An isoleucine, offering its branched, oily side chain from a helix, marks this site on an HTH marR-type domain-containing protein from Litorimonas. The binder is a nanobody, numbered sequentially along its chain rather than by an antibody scheme. All structures and binding effects here are computed, not measured.

Target: MSATETIFAPRLVAVTDCPRPQPKKPSRDRQSRKDSLAFWHRVTLQTVRSDAPDLSARQLAMLMTIYLEDGPHTVRSLAKHLDVTKAAISRATDSLCKIGYIERKPDHRDKRSVILARTSAGIHFLSEFADIIQSERS

Starting nanobody: QVQLVESGGGLVQPRGSLRLSCAASGFTSDILFISWYRQAPGKEREMVSTIFYSDGSTNYSDSVKGRFTISRDNAKNTVYLHMNSLKPEDTAVYYCNALSSSSTPWGQGTQVTVSS

Modelled complex:
């Protein structure tokens, strides 16, 4: 008897006196995700249309880390930063060196280590990549 | 946004010197690095020199190493290109470019002409 009447009371409290939780902006979240994918799609299309070599996601992330974050950068520090093996970083280093986007320099503090340094070609590539990103924002 | 204005170009004789200036304004704390580029008539634009804002490290193309020096005056938000031992092949329009977190602006360019 009492339990049944208590159930009917919550409807009134939930509707009128407590603000209903606003819908979490998930209605905009779906549209925002489509806009983000469309933006990235345009960026990747322009990248493919360029004369620049294709970079893997790992190579691009590593390259941007070397150029946008403070050094010194080593295979060990990049492996930790990207959370991948040193062997994977070493292979990406070889590829980026071959195309000229980074170069190896001696680490004077540790002769068993090398510093991964910036190059003119890498600077130019990142400046052009940044231009593509800017041109596709709207 | 960041805006860039170049100055200091002109006519100079071979083995002469010039100093170019790239004055930055606006959200200059967003700048990651500034580069000088040049473009000669009928040629592609090429990178000349770069200075990184975080650690002051510099980079030079092989064609200018030992002759050009890039520097920055933090108080004036100005990057300089000191050009020495100028050659006719250095004749070009020189542009500065900034990579910043918000934009990649270019200046309007300044003409450098090396002739005898």
């Amino acid at each position: 008897m009492s339990a049944t009447e208590t159930i009917f009371a919550p409807r009134l409290v939930a509707v009128t006196d407590c603000p209903r939780p606003q819908p979490k902006k998930p209605s905009r979240d779906r549209q925002s995700r489509k806009d983000s994918l469309a933006f990235w799609h345009r960026v990747t299309l322009q990248t493919v249309r360029s004369d620049a070599p294709d970079l893997s996601a790992r190579q691009l992330a590593m390259l941007m880390t070397i150029y946008l974050e403070d050094g010194p950068h080593t295979v060990r520090s990049l492996a930790k930063h990207l959370d991948v093996t040193k062997a994977a970083i070493s292979r990406a280093t070889d590829s980026l060196c071959k195309i000229g986007y980074i170069e190896r320099k001696p680490d004077h503090r540790d002769k068993r280590s090398v510093i991964l340094a910036r190059t003119s070609a890498g600077i130019h590539f990142l400046s052009e990549f940044a231009d593509i990103i800017q041109s596709e924002r709207s | 946004q960041v805006q860039l204005v170049e100055s200091g170009g002109g006519l100079v004789q071979p083995r002469g010197s010039l100093r170019l200036s790239c004055a930055a304004s606006g959200f200059t704390s967003d700048i990651l690095f500034i580069s000088w580029y040049r473009q000669a008539p009928g040629k592609e634009r090429e990178m000349v020199s770069t200075i990184f804002y975080s650690d002051g490290s510099t980079n030079y193309s092989d064609s200018v190493k030992g002759r050009f020096t890039i520097s920055r005056d933090n108080a004036k938000n100005t990057v300089y290109l000191h050009m020495n031992s100028l050659k006719p092949e250095d004749t070009a329009v020189y542009y500065c470019n900034a990579l910043s977190s918000s934009s990649t602006p270019w200046g309007q360019g300044t003409q450098v002409t090396v002739s005898s």

That isoleucine, target Ile123, initially meets the binder's framework Met47 and CDR2 residues Thr50, Phe52 and Asn59, while CDR3 reaches target Ala130, Asp131 and Arg137. Every replacement is in the binder, and each mutant is made from and compared with the working design, the best so far.

What does Leu32Arg + Thr50Ser + Asp55Tyr do to the starting design?

Prediction: It greatly underperforms in silico, with no reliable pose. Binder Thr50 originally rests on target Ile123, while CDR1's Leu32 and CDR2's Asp55 only graze target Leu68 and Arg118, respectively. Removing threonine's methyl group or putting a charge near that leucine may weaken nonpolar packing.

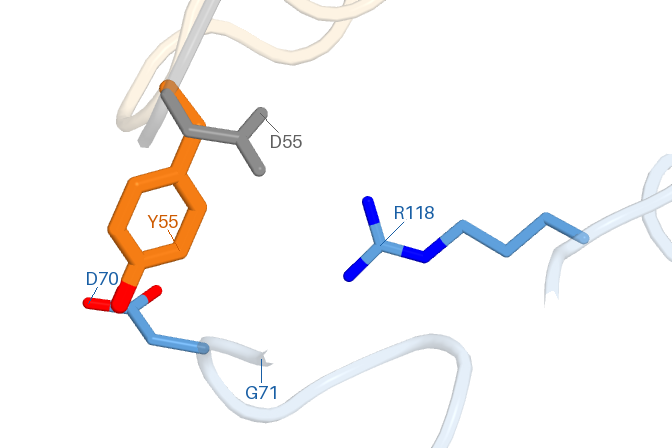
Asp55Tyr, overlaid on the earlier pose, with the old side chain gray, the new one orange and target Asp70, Gly71 and Arg118 blue. In every panel, a dashed line is a polar contact in that particular model; the text counts only contacts that most of the models share.

How does Ser57Arg + Asn59Thr + Ser103Ala fare?

Prediction: It comes out far behind and cannot be placed confidently. Both binder serines are peripheral, but Asn59 hydrogen-bonds to target Ser120 and the Arg118 backbone. The shorter threonine may not reach them, and the new arginine could repel target Arg118.

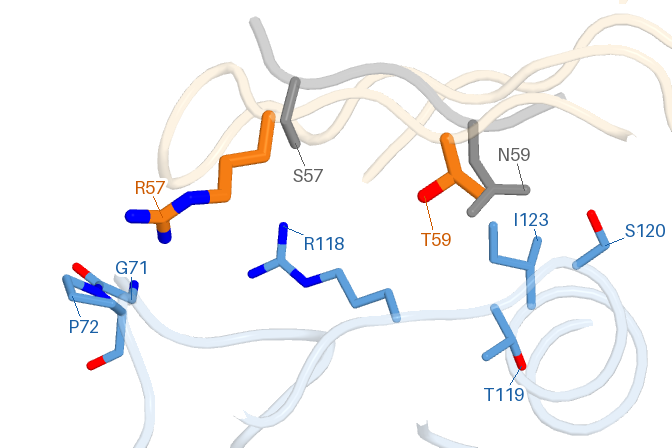
Asn59Thr and Ser57Arg beside target Arg118, Ser120 and Ile123.

What follows from Thr50Phe + Asn59Met?

Prediction: Modelled binding is sharply reduced, leaving the pose uncertain. Both original side chains lean on target Ile123, so larger ones might crowd it. Methionine also lacks asparagine's hydrogen-bonding amide.

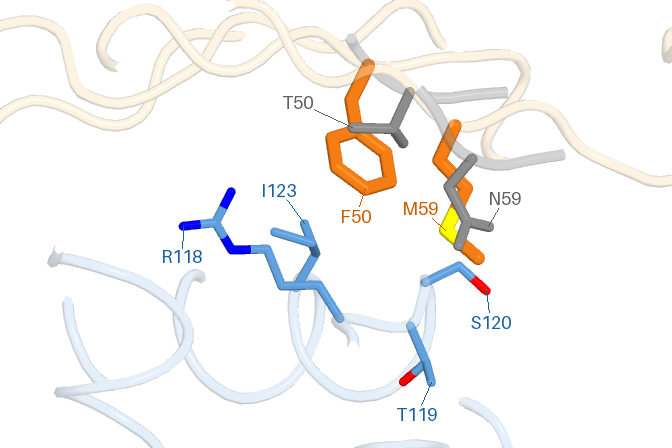
Asn59Met and Thr50Phe with target Arg118, Ser120 and Ile123.

How does the complex respond to Asp55Ala + Ser102His?

Prediction: The pair is expected to destabilize it severely, and no dependable pose emerges. Ser102 in CDR3 bonds to target Arg137 through its backbone, which histidine also has, so the old contacts do not readily explain the loss.

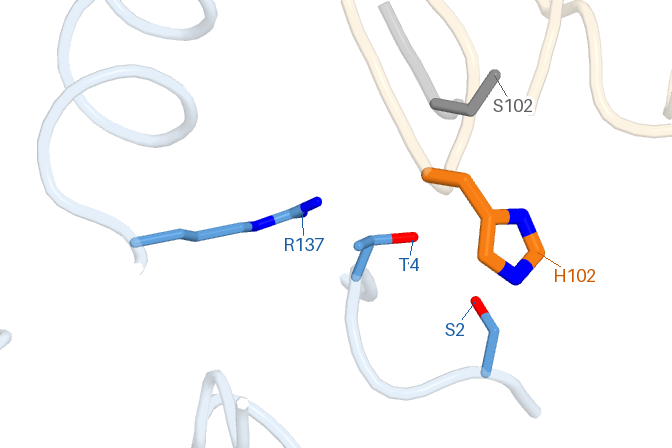
Ser102His with target Ser2, Thr4 and Arg137.

What is the effect of Phe52Leu + Asp55Gly + Gly56Asp?

Prediction: This mutant falls far behind, with its placement unresolved. Binder Phe52 spans target Tyr67, Arg118 and Ile123, a surface leucine may cover less well. Binder Gly56 has no lasting contact, but moving a flexible glycine could reshape CDR2.

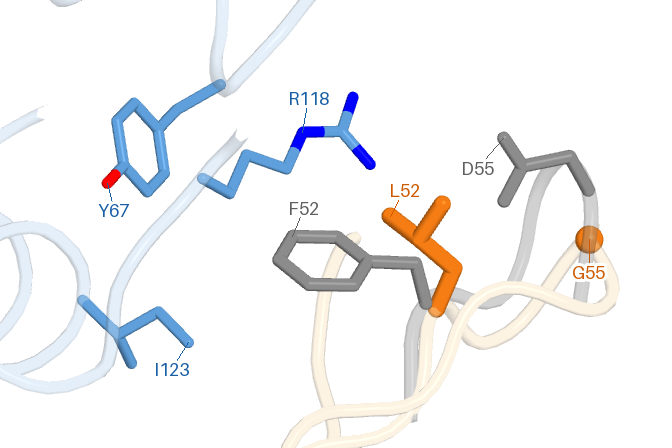
Phe52Leu and Asp55Gly, overlaid on the earlier pose, with target Tyr67, Arg118 and Ile123.

Where does Phe52Glu + Asp55Gln + Asn59Asp stand?

Prediction: It underperforms in silico. Binder Glu52 forms a salt bridge with target Arg118 but gives up the ring's packing, and Asp59 keeps only the bond to target Ser120. Contacts appear elsewhere, though binder Ser54 loses its hydrogen bond to target Asp70. The gains apparently cannot repay the reduced cover over target Ile123.

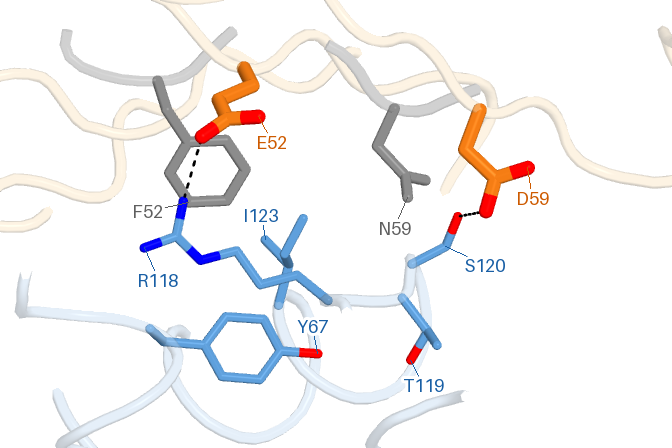
Asn59Asp and Phe52Glu with target Tyr67, Arg118, Ser120 and Ile123.

What happens with Leu32Phe + Asn59Leu?

Prediction: Computed binding is improved, and this becomes the working design. Binder Phe32 rests against target Leu68, which leucine only brushed. Binder Leu59 trades hydrogen bonds for packing along target Arg118, Thr119 and Ile123. In CDR3, Leu99 now reaches target Leu126, and the Thr104 backbone bonds to target Gln134. Better nonpolar coverage is a plausible cause, though neither replacement is tested alone.

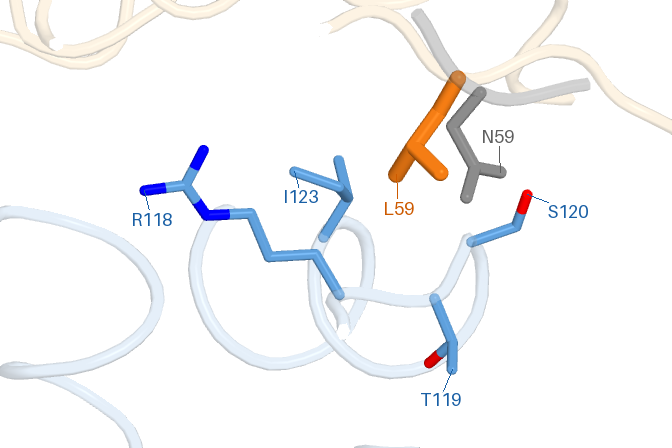
Asn59Leu with target Arg118, Thr119, Ser120 and Ile123.

How does Phe32Arg + Ser35Asp compare?

Prediction: It trails by a wide margin and yields no trustworthy pose. The ring against target Leu68 is gone, and binder position 35, which skims target Ile123, turns acidic. Both CDR1 charges probably suit these hydrophobic neighbors poorly.

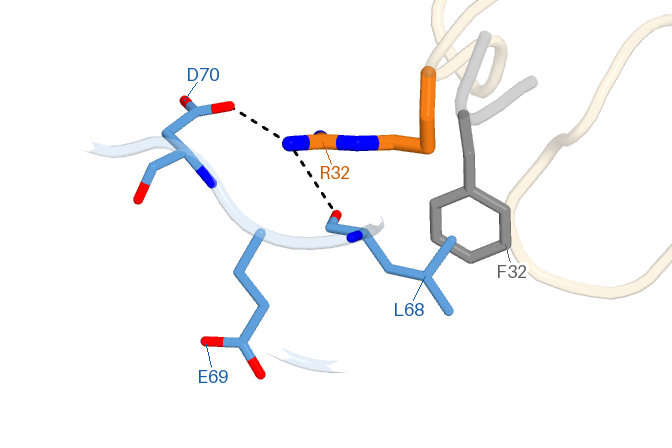
Phe32Arg with target Leu68, Glu69 and Asp70.

What does Leu99Phe + Thr104Gly do in CDR3?

Prediction: Modelled binding is reduced. Binder Phe99 keeps leucine's contacts with target Leu126 and Ala130 and adds Leu68 and Ser127. Binder Gly104, however, abandons threonine's hold on target Ala130, Asp131 and Gln134. Glycine may loosen the loop, or the larger ring may fit awkwardly despite touching more.

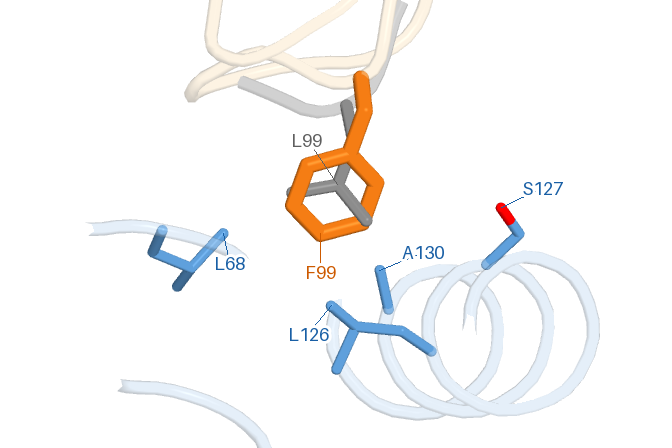
Leu99Phe with target Leu68, Leu126, Ser127 and Ala130.

What comes of Thr50Ile + Leu99Thr + Ser101Gly?

Prediction: The mutant underperforms heavily in silico. Binder Ile50 still meets target Ile123, and position 101 stays marginal. The smaller, more polar Thr99 loses leucine's packing against target Leu126 and Ala130, and binder Thr104 loses its bond to target Gln134. A weaker CDR3 grip on the helix is the likeliest reading.

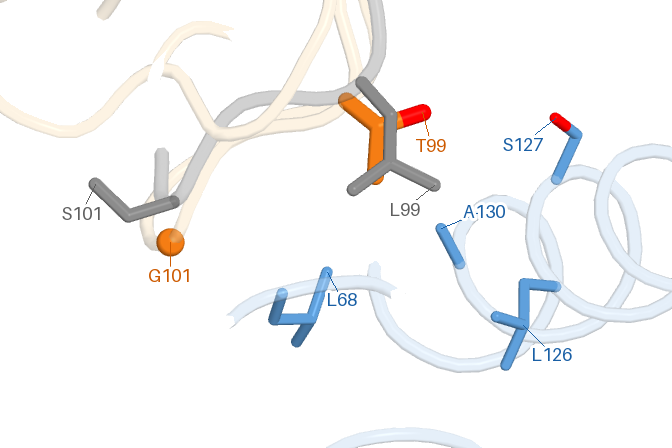
Leu99Thr and Ser101Gly with target Leu126, Ser127 and Ala130.

How does Leu59Lys + Ser101Gly + Ser102Ala perform?

Prediction: It comes out behind. Binder Lys59 still touches target Ile123, bonds to the Arg118 backbone and pairs with target Glu103, but sits near the target's positive Lys105. Meanwhile CDR3 loses its bond to target Arg137 and its packing on Leu126 and Ala130. Repulsion, the loosened loop or both may outweigh the salt bridge.

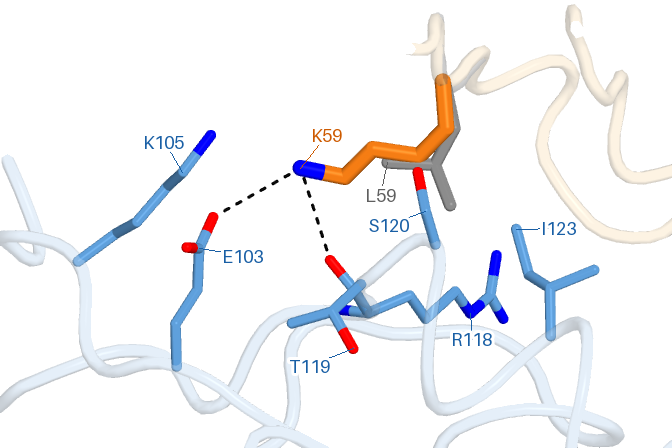
Leu59Lys with target Glu103, Lys105, Arg118 and Ile123.

What about Phe32Leu + Ser54Thr + Leu59Lys?

Prediction: These are expected to destabilize the complex greatly, and the pose is in doubt. They undo both retained replacements, which lie against target Leu68 and Ile123, and alter the serine beside target Asp70. Lost hydrophobic packing could be responsible.

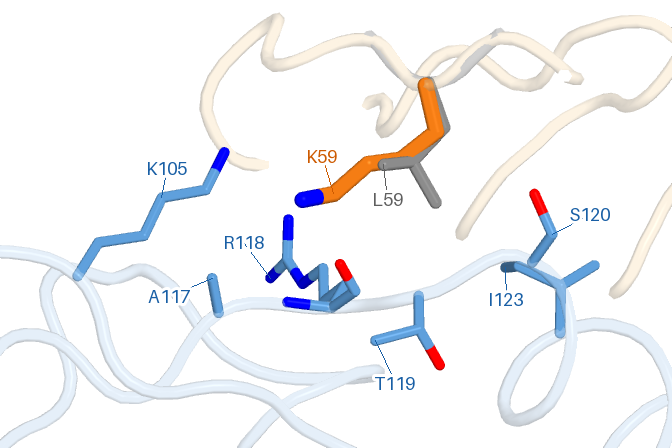
Leu59Lys, overlaid on the earlier pose, with target Lys105, Arg118 and Ile123.

Which way does Asp55Val + Leu59Tyr move the design?

Prediction: Computed binding is reduced. Binder Tyr59 preserves leucine's packing partners and adds a hydrogen bond to the target's Arg118 backbone. In the working design, however, binder Asp55 has a salt bridge to that arginine, which valine cannot make. Its loss may be the cost, although tyrosine's bulk cannot be excluded.

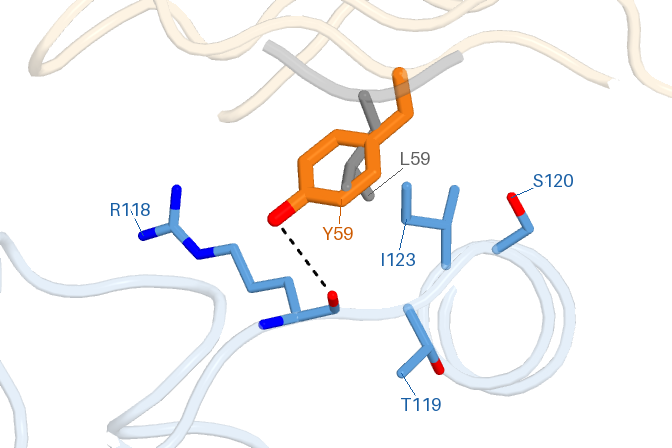
Leu59Tyr with target Arg118, Thr119 and Ile123.

What results from Phe32Ser + Thr50Asn?

Prediction: The mutant lands far behind. Binder Ser32 loses hold of target Leu68, and Asn50 keeps touching target Ile123 but with a more polar side chain. Binder Leu99 also leaves target Leu126 and Ala130, and Ser57 drops a hydrogen bond to target Arg118. Small polar groups seem a poor match for this hydrophobic surface.

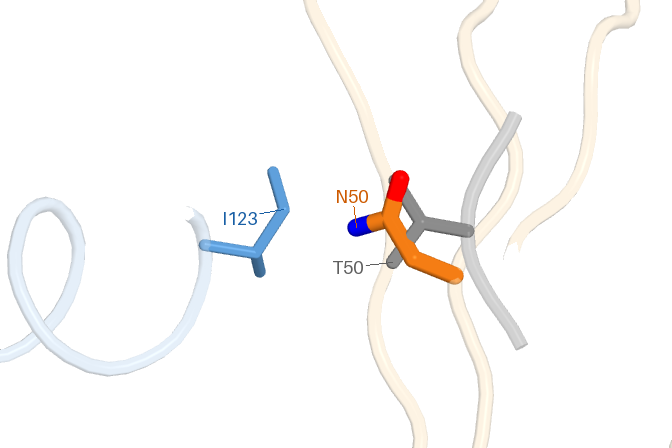
Thr50Asn beside target Ile123.

How does Phe32Ile + Ser54Arg + Thr104Ser turn out?

Prediction: It outperforms the working design in silico and takes its place. Binder Ile32 maintains packing on target Leu68, while Arg54 adds a salt bridge to target Asp70, which serine merely lay against. Binder Ser104 only grazes threonine's former partners. The charge pair is the most visible gain, but its contribution is not isolated.

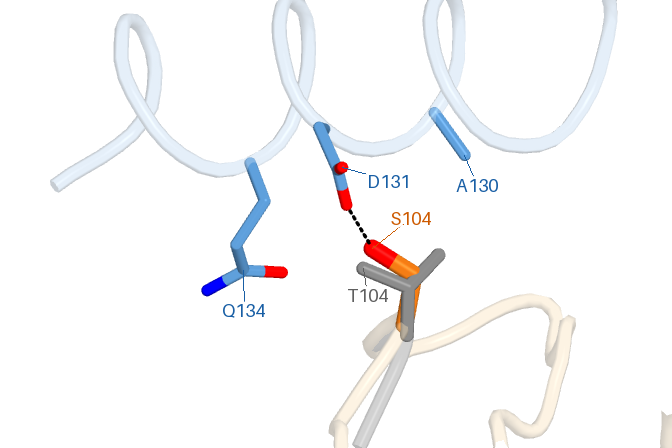
Thr104Ser with target Ala130, Asp131 and Gln134.

What changes with Ile32Phe + Phe52Tyr?

Prediction: The pair is expected to stabilize the complex and is carried forward. Binder position 32 stays on target Leu68. Binder Tyr52 keeps a ring against target Arg118 and Ile123 and now hydrogen-bonds to Arg118 and the Tyr67 backbone, although binder Leu59 slips off target Thr119. The hydroxyl may satisfy polar groups bordering the patch, and the restored Phe32 may also help.

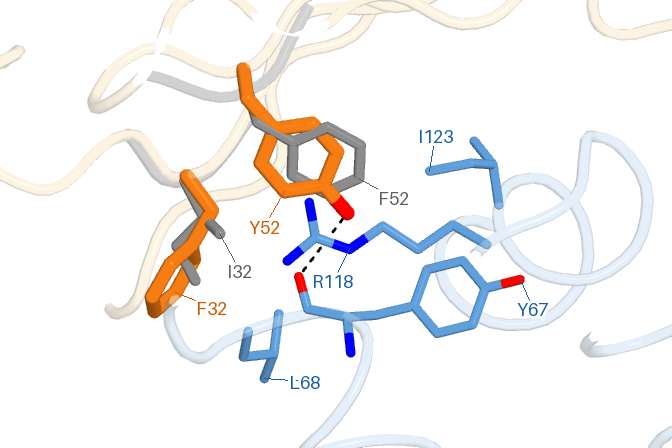
Phe52Tyr and Ile32Phe with target Tyr67, Leu68, Arg118 and Ile123.

This mutant is the best overall, far ahead of the start in the prediction and with a confidently modelled interface. It carries Leu32Phe + Phe52Tyr + Ser54Arg + Asn59Leu + Thr104Ser.

Final nanobody: QVQLVESGGGLVQPRGSLRLSCAASGFTSDIFFISWYRQAPGKEREMVSTIYYRDGSTLYSDSVKGRFTISRDNAKNTVYLHMNSLKPEDTAVYYCNALSSSSSPWGQGTQVTVSS

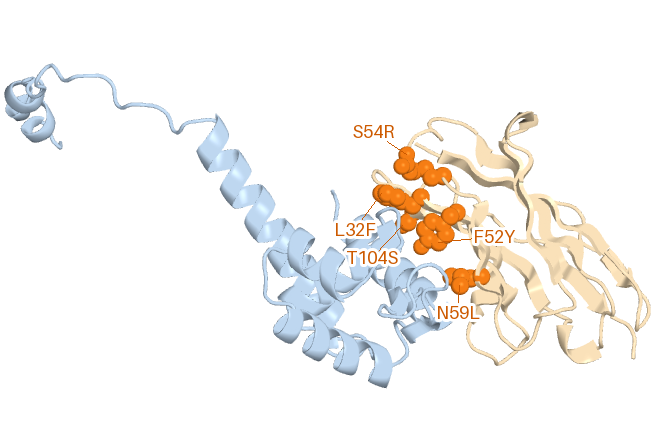
The final complex, with the target pale blue, the binder pale orange and side chains differing from the start as orange spheres.

The predictions favor a binder that covers the target's hydrophobic residues: phenylalanine or isoleucine at position 32 for target Leu68, leucine at 99 for target Leu126 and Ala130, and an aromatic ring at 52 with leucine at 59 for target Ile123 and Arg118. Binder Phe33, Met47 and Thr50 complete the cover over that isoleucine.

Around this core, they favor matched polar partners: tyrosine's hydroxyl at 52, arginine at 54 facing target Asp70, and a small hydroxyl side chain at 104 near target Gln134. Hydrogen bonds also join binder Tyr37 and Asn97 to target Ser127, binder Trp106 to target Asp131, and the binder's Ser102 backbone to target Arg137.

They disfavor charge at binder positions 32, 52 and 59, small polar residues at 32 and 99, new glycines in CDR3, and the replacements tried at Thr50 and Asp55. Because every mutant combines replacements, these preferences remain inferences, but an added salt bridge or hydrogen bond repeatedly fails to rescue a mutant that gives up packing or a charge pair elsewhere.